Q: The target is a phage tail assembly chaperone from Gemmata, possibly just one domain of it: MTKEDLIAALKKKPITVTVGDVEVFVKPLTVAEKEKFAAWRKDNPGPIGVVGRLLAASLCDESGALLFAGPEEVADLDGALAEQVWDRVIEISGMGADPKKASSPSGQA

The starting binder is a nanobody: QVQLQESGGGSVQPGGSLTLSCAASGYDFNLFAMGWFRQAPGKENEGVAAIKIYFGTTTYADSVKGRFTISRDNAKDTVYLRMNSLKPEDTAIYYCASLVLSNLSPANVDYWGQGTQVTVSS

Predicted structure:
């Protein structure tokens, strides 16, 4: 198994999200992007900048190439339209996943 | 990891009001929504209300729409559930929850609070 075979097997393809009359593509964060975001969050614990950073790391063309250079370029997007893709961004990158999570409080004691 | 602490439960007469609070601590970048679930004796756990942390968008179960309001304090990691026009069928243990998505499915819950009892009776 080559390095290229392993990369292909572990890399998720972009998904399509319909926003109004357009289709956009969303990719999961790479290992490097997750590490960069986590490092930034340590210095920036408040809510400001979180949406822009995750959108800029996720919004891409069909091939997975990012459309935006950084959070400033996404800051002017319509907020209601941005929210329409947000759930997909969070889901595809596994940002909240916990392998021990329980479906009821009794399983969490 | 995230810890959630509820307060504000108690007993009230039908038609009364209560406000529940939930303070979150120990989270990092994976606290994206919070909500309230409840479990009445002999019933399954059901979602009540949720709020997206960064967008503020709220979701309610049909059974509580118009009576309950979820909100958050931006200066604190605290969400509130203001419950008005309470009915006996609202009697339950109410659990704060952290959520990945703001839908009201228990399967979407990352962490549960300890629960606070709300009792509505004459």
């Amino acid at each position: 198994m080559t390095k290229e075979d392993l990369i292909a097997a572990l890399k998720k393809k972009p998904i399509t999200v319909t926003v109004g009359d357009v289709e956009v593509f969303v990719k999961p964060l790479t290992v490097a992007e997750k590490e960069k975001f986590a490092a930034w969050r340590k210095d920036n614990p408040g809510p400001i900048g979180v949406v822009g950073r995750l959108l800029a790391a996720s919004l891409c063309d069909e091939s997975g190439a990012l459309l935006f250079a950084g959070p400033e370029e996404v800051a002017d997007l319509d907020g209601a339209l941005a929210e329409q893709v947000w759930d997909r961004v969070i889901e595809i990158s596994g940002m909240g996943a916990d392998p021990k999570k329980a479906s009821s409080p009794s399983g969490q004691a | 990891q995230v810890q959630l602490q509820e307060s504000g439960g108690g007993s009230v007469q039908p038609g009364g009001s209560l406000t529940l609070s939930c303070a979150a601590s120990g989270y990092d970048f994976n606290l994206f929504a919070m909500g309230w679930f409840r479990q009445a004796p002999g019933k399954e756990n059901e979602g009540v209300a949720a709020i997206k942390i960064y967008f503020g968008t709220t979701t309610y179960a049909d059974s509580v729409k118009g009576r309950f309001t979820i909100s958050r304090d931006n200066a604190k990691d605290t969400v509130y559930l203001r419950m008005n026009s309470l009915k006996p069928e609202d009697t339950a243990i109410y659990y704060c929850a952290s959520l990945v998505l703001s839908n009201l499915s228990p399967a979407n819950v990352d962490y549960w609070g300890q629960g606070t009892q709300v009792t509505v009776s004459s």

Where do they meet?

A: The target offers a hydrophobic patch around Phe37, Val50, Val51, Leu54, Trp86, Ile90 and Met95, bordered by Arg41, Glu83 and Asp87. The nanobody covers it with CDR1 and CDR2, while CDR3 and framework residues Tyr95 and Trp112 lie toward the target's tail. Numbering is sequential along each chain, not an antibody scheme. All structures and outcomes here are in silico predictions, with nothing measured.

Q: What do the swaps Y54F and D110L do?

A: The variant ranks far worse, and the model cannot place it reliably. In the parent, the best design so far, CDR2's Tyr54 hydrogen-bonds to target Arg41 and lies against Pro47, Val50 and Val51. Phenylalanine lacks the hydroxyl for that bond. Asp110 in CDR3 only grazes the target, but either swap could be responsible.

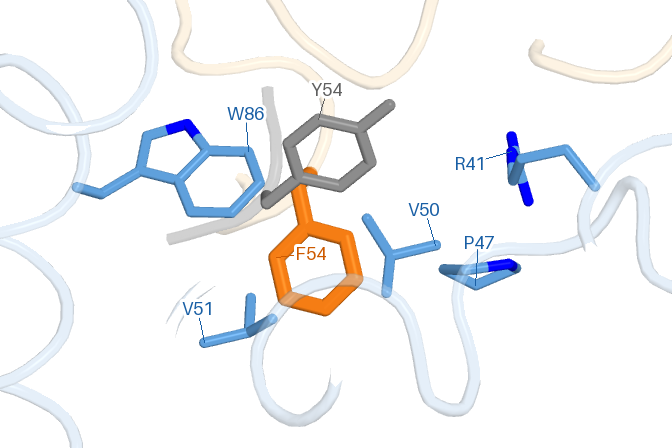
Y54F near Arg41, Pro47, Val50 and Val51, with the old side chain gray, the new one orange and target residues blue. Here and below, any dashes link polar atoms that lie close in one sampled model; a bond that most other predictions lack is treated as absent in the text.

Q: And F29P with Y54H?

A: The predicted effect is positive, and this becomes the parent. His54 keeps tyrosine's contacts with target Pro47, Val50 and Val51 but loses the bond to Arg41, so that bond appears dispensable. In CDR1, Pro29 gives up phenylalanine's contacts with target Phe37, Ala38 and Met95, while its backbone bonds to Arg41. Binder Tyr27 now reaches Arg41 and the Lys42 backbone, and binder Asn30 meets Met95. Proline's rigidity may help arrange the loop, though the swaps share the credit.

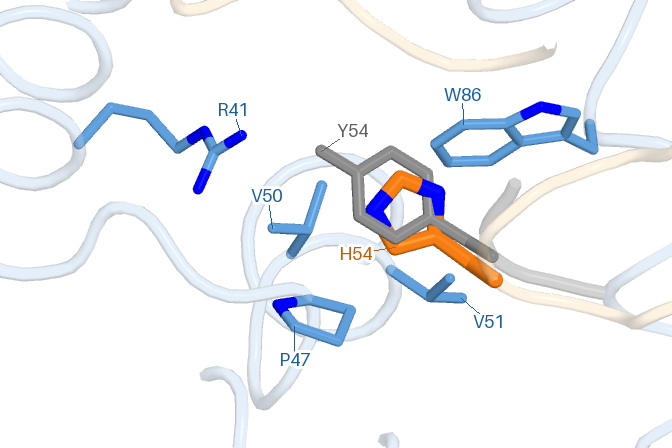
Y54H beside target Arg41, Pro47, Val50 and Val51.

Q: How about D28S, T57S and D110L?

A: This variant outperforms the parent in silico and replaces it. Position 28 only brushes target Arg41 either way, and Ser57 in CDR2 keeps threonine's hydrogen bond to Glu83. Leu110 loses the salt bridge that the parent's Asp110 makes to target Lys101, while binder Val100 gains contact with Met95. The contacts don't readily explain the gain. It does suggest that Y54F was the likelier problem earlier.

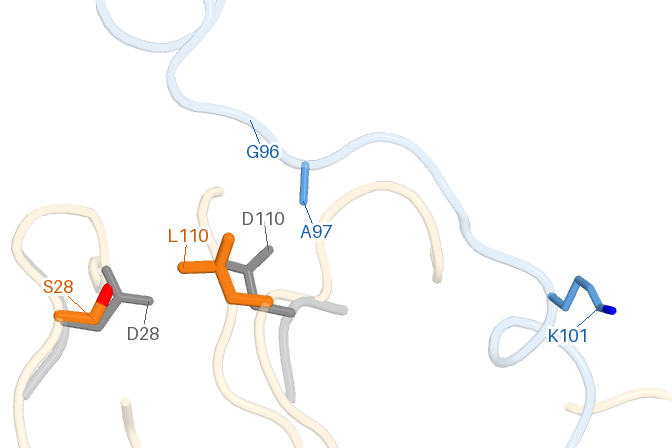
D110L and D28S, with target Gly96, Ala97 and Lys101.

Q: What happens with F32M, F55M and V109T?

A: They are predicted to be very damaging, leaving no dependable binding geometry. The parent's Phe32, in CDR1, nestles among target Phe37, Val50, Leu54, Trp86, Ile90 and Met95. Its Phe55, in CDR2, rests on Val51, Ala82, Glu83 and Trp86. Methionine is hydrophobic too, but a flexible chain may replace a flat ring poorly. Val109 in CDR3 has no lasting contact to lose.

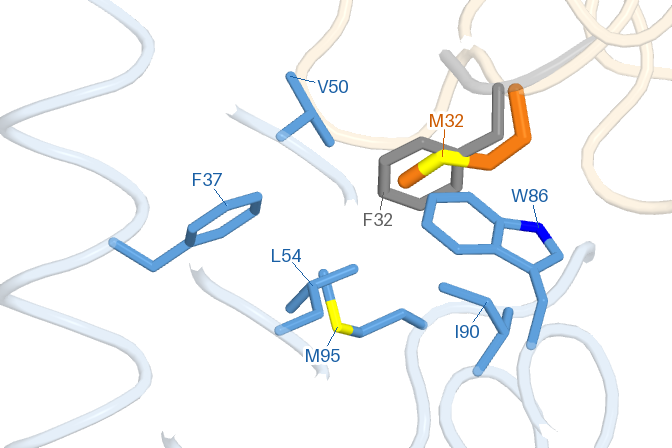
F32M among target Phe37, Val50, Leu54, Trp86, Ile90 and Met95.

Q: Suppose the swaps are P29D, F32N and H54F.

A: The result is a far poorer predicted binder. Asn32 hydrogen-bonds to target Trp86 and touches Ile90, but abandons the rest of phenylalanine's pocket, probably a bad trade in such oily surroundings. Asp29 loosens proline's hold on target Ala38 and Arg41, and binder Tyr27 loses its contacts. Phe54 keeps histidine's partners and adds Trp86, without rescuing the variant.

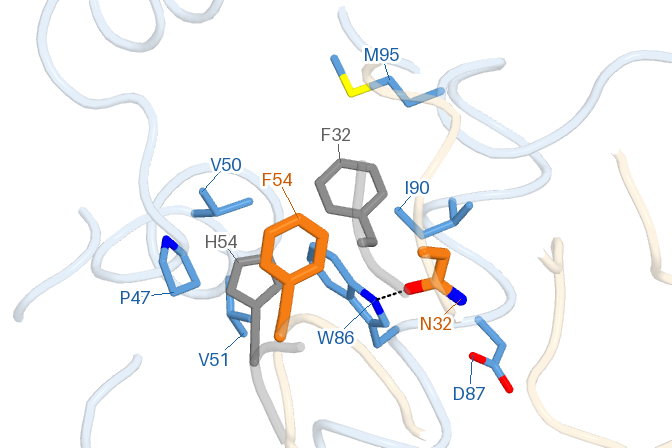
F32N and H54F near target Pro47, Val50, Val51, Trp86 and Ile90.

Q: What about S28R and F32L?

A: The pair underperforms badly in silico. Arg28 merely skims target Arg41 and Pro45, adding little over serine. Leu32 retains only Ile90 from phenylalanine's pocket, and binder Tyr27 again comes away. A new bond from binder Tyr111 to target Asp98 doesn't compensate. Hydrophobicity alone seems insufficient at position 32, though positive charge near Arg41 could also hurt.

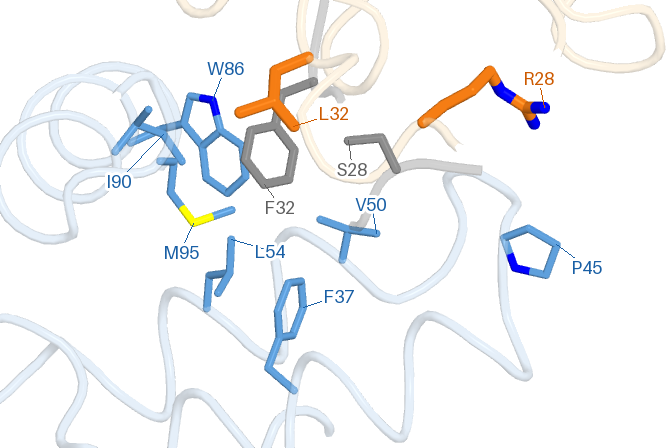
F32L and S28R, with target Phe37, Pro45, Leu54, Trp86 and Ile90.

Q: How do F55L, S57V and A107P fare?

A: They rank far worse, with no trustworthy placement. Leucine removes the ring lying against target Val51 and Trp86, and valine cannot make serine's hydrogen bond to Glu83. Ala107 makes no stable contact, but proline could reshape CDR3. Any of these might contribute.

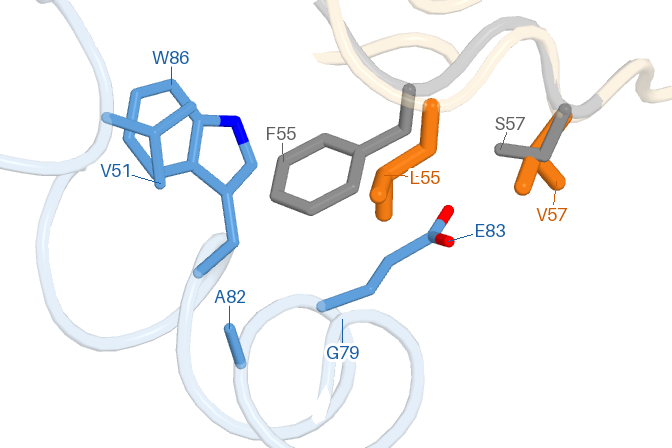
F55L and S57V overlaid on the parent's pose, near target Val51, Glu83 and Trp86.

Q: And F55M, V100M and V109W?

A: The predicted effect is strongly negative, and the complex is again uncertain. Besides losing the Phe55 ring, the variant lengthens CDR3's Val100, which touches target Met95 and Gly96, and adds bulk at position 109, which has no firm partner. Suspicion falls on binder position 55, although no variant changes it alone.

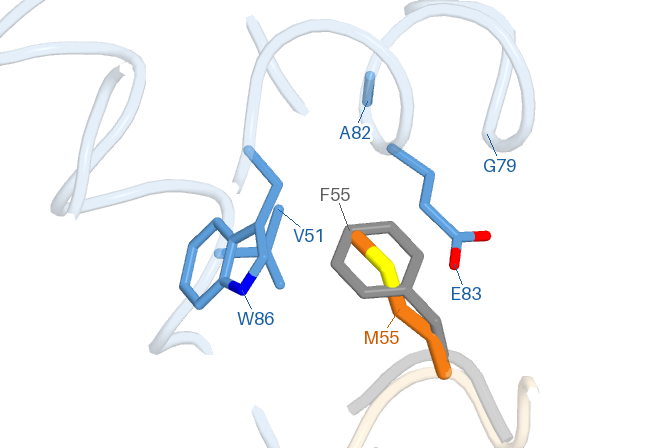
F55M overlaid on the parent's pose, beside target Val51, Ala82, Glu83 and Trp86.

Q: What comes of N30F, L31T and L99M?

A: The combination is predicted to be advantageous and is carried forward as the parent. Asn30 touches only target Met95, whereas Phe30 also reaches Phe37, plausibly extending the hydrophobic interface. Thr31 drops leucine's faint contact with Arg41, and CDR3 position 99 stays unengaged. Binder Leu110 picks up target Gly96, while Tyr27 loses its bond to the Lys42 backbone. N30F is the most visible explanation, but it isn't isolated.

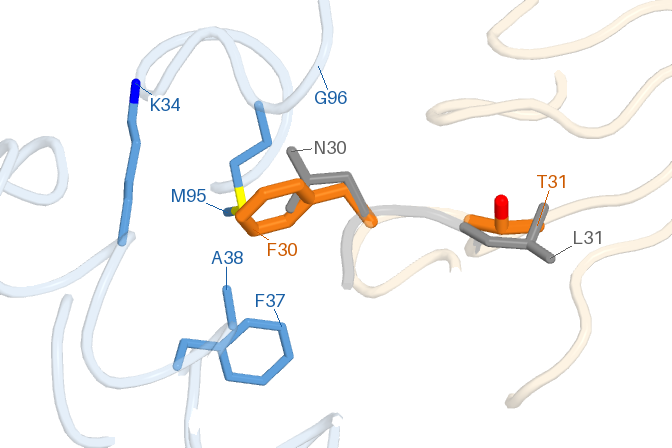
N30F and L31T near target Phe37, Ala38 and Met95.

Q: What if F30P, F55Y and V100A are combined?

A: That variant ranks far worse, and its position on the target is unresolved. Proline removes the ring touching target Phe37 and Met95, and alanine shortens another side chain on Met95. Tyrosine keeps a ring at binder position 55, but its hydroxyl may fit poorly near target Ala82 and Trp86. The effects can't be separated.

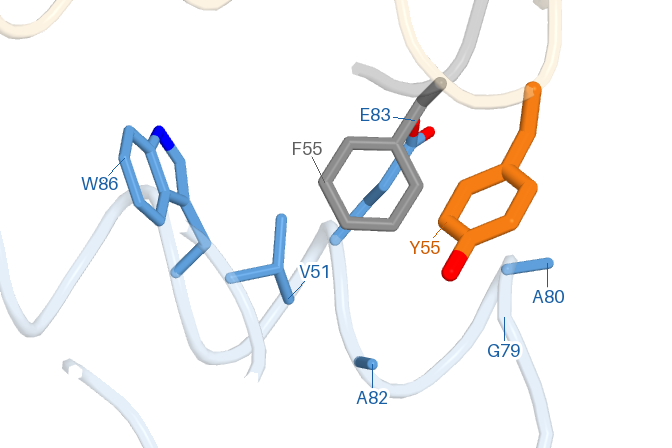
F55Y beside target Val51, Gly79, Ala82, Glu83 and Trp86.

Q: How about F32Y, L101G and S105D?

A: The variant falls far behind in silico, without a credible docked structure. Tyr32 brings a polar hydroxyl to phenylalanine's hydrophobic pocket. Glycine strips away CDR3's Leu101 side chain, which lies along target Asp87, Ile90 and Glu91. Binder Ser105 has no consistent contact, so the other swaps are likelier causes.

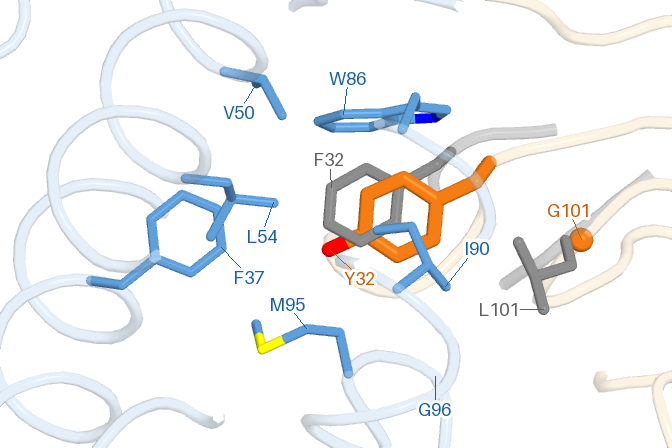
F32Y and L101G, with target Phe37, Leu54, Trp86, Ile90 and Met95.

Q: What do Y27D and F30L do?

A: They are predicted to be tolerated, ranking about level, and the parent stays. Asp27 loses tyrosine's bond to the target's Ala38 backbone and its contacts with Arg41 and Lys42. Leu30 only grazes Phe37 and Met95. Meanwhile, binder Ala107 and Trp112 gain hydrogen bonds to target Lys101 and Ala102. Either these compensate, or the two rings matter less than their contacts suggest.

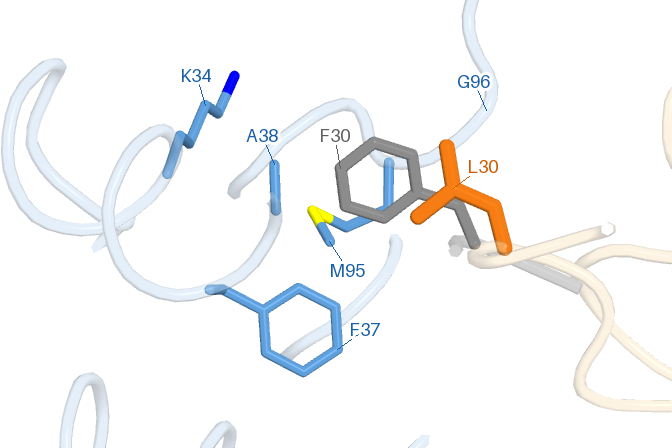
F30L near target Phe37, Met95 and Gly96.

Q: And F30N with L101R?

A: This makes a much poorer predicted binder. Asn30 loses target Phe37 and scarcely reaches Met95. Arginine might seem suited to target Asp87 and Glu91, yet binder Arg101 forms no salt bridge and only brushes them and Ile90, where leucine sits snugly. Earlier parents carry Asn30, so losing leucine's fit probably contributes.

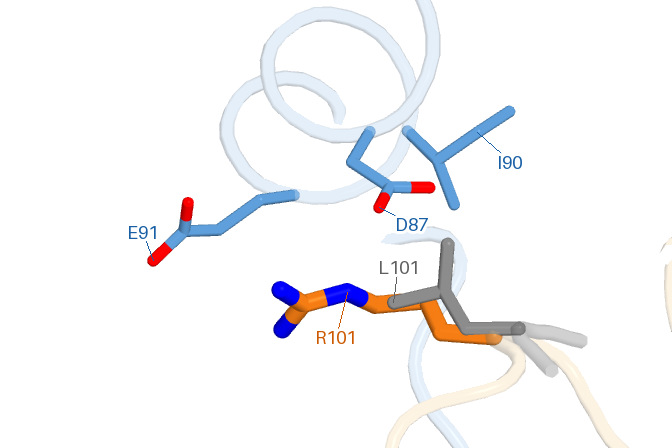
L101R beside target Asp87, Ile90 and Glu91.

Q: What about Y27K and V100K?

A: The predicted effect is negative. Lys27 leaves target Ala38, Arg41 and Lys42 for Pro45. Lys100 trades valine's hydrophobic contact with Met95 for a hydrogen bond to its backbone. Since a variant with aspartate at binder position 27 holds level, the cost may lie in adding positive charge near the target's basic residues, or in losing Val100.

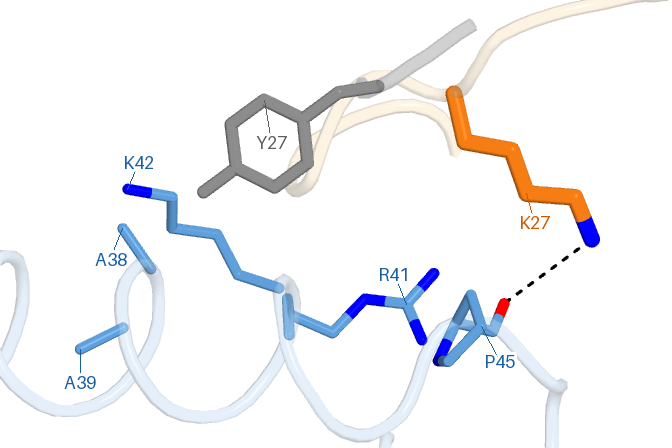
Y27K near target Ala38, Arg41, Lys42 and Pro45.

Q: How do Y27D, K52I and F55H fare?

A: They are predicted to be severely damaging, and no reliable complex emerges. Isoleucine cannot keep the salt bridges from CDR2's Lys52 to target Glu83 and Asp87. Histidine puts a smaller, polar ring against Val51 and Trp86. Y27D appears in a tolerated variant, which points toward the CDR2 swaps.

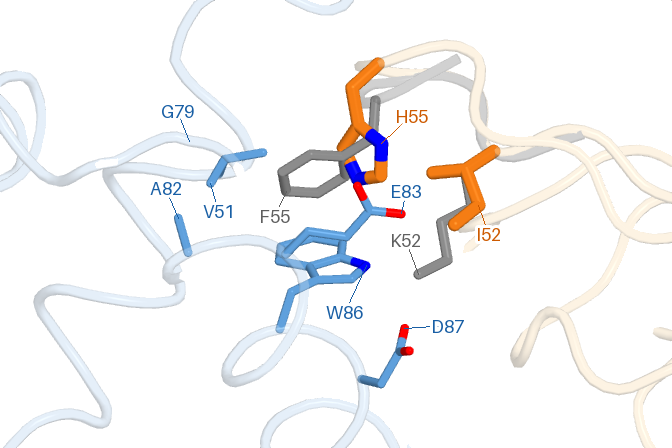
F55H and K52I overlaid on the parent's pose, near target Val51, Glu83, Trp86 and Asp87.

Q: What happens with P29D, F32Y and H54Y?

A: The variant ranks worse. Tyr32 keeps target Leu54, Trp86 and Ile90 but loses Phe37, Val50 and Met95, perhaps because its hydroxyl shifts the ring. Asp29 makes only glancing contact with Arg41, and binder Tyr27 and Phe30 lose some partners. Tyr54 matches histidine's contacts, so the visible losses are in CDR1.

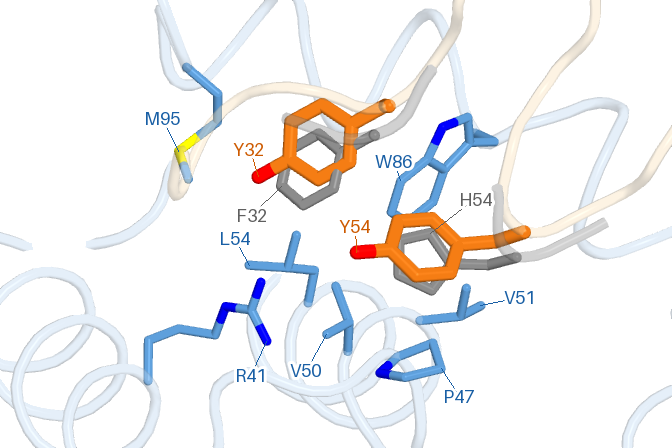
F32Y and H54Y, with target Pro47, Val50, Val51, Leu54 and Trp86.

Q: And F55S, V100I and P106F?

A: They underperform by a wide margin in silico. Ser55 loses target Val51, Ala82 and Trp86 and hardly reaches Glu83, while neighboring His54 slips off Val50. In CDR3, Ile100 adds target Ile90 and Gly96 to valine's Met95 contact, and Phe106 touches Ser103 as proline does. Those contacts apparently cannot make up for the missing ring.

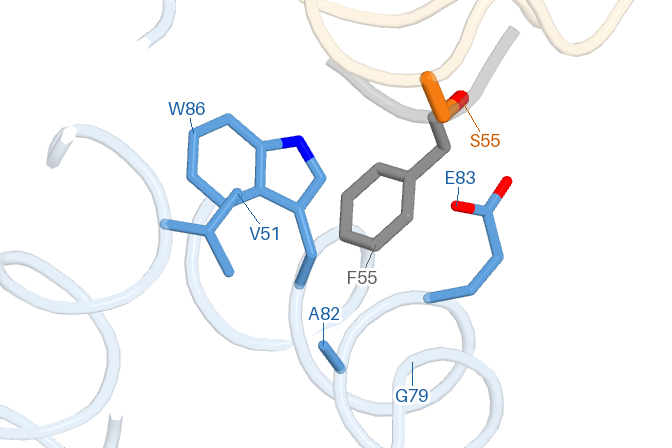
F55S beside target Val51, Ala82, Glu83 and Trp86.

Q: Which design is best overall?

A: The one carrying D28S, F29P, N30F, L31T, Y54H, T57S, L99M and D110L. It ranks far better than the start, with a confidently predicted interface.

Its sequence is: QVQLQESGGGSVQPGGSLTLSCAASGYSPFTFAMGWFRQAPGKENEGVAAIKIHFGSTTYADSVKGRFTISRDNAKDTVYLRMNSLKPEDTAIYYCASMVLSNLSPANVLYWGQGTQVTVSS

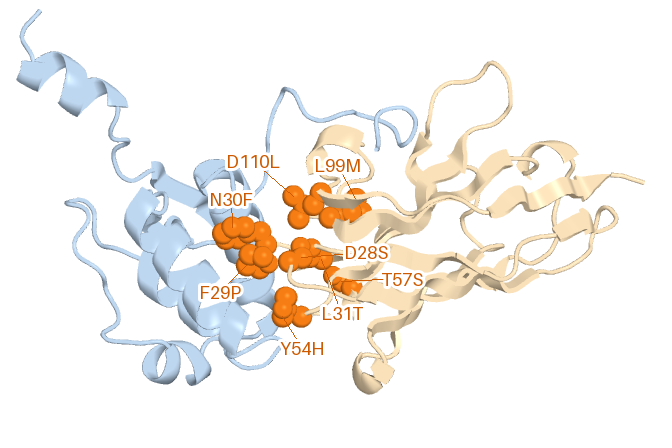
The final complex, with the target pale blue, the binder pale orange and side chains that differ from the start as orange spheres.

Q: What does this target want from a binder?

A: The predictions favor phenylalanine at binder positions 32 and 55, flanking target Trp86. Every variant replacing either ranks worse, though always alongside other swaps. They also favor Lys52 and a hydroxyl at position 57 facing the target's acidic edge, and Leu101 against target Ile90.

Around that core, the preferred binder has Pro29, His54, a hydrophobic residue at position 30 and Val100 against target Met95, while position 27 looks more forgiving. The predictions argue against aliphatic or polar replacements for the two central rings, including tyrosine, and against adding positive charge around positions 27, 28, 100 and 101. A new hydrogen bond generally does not repay the loss of a close hydrophobic fit.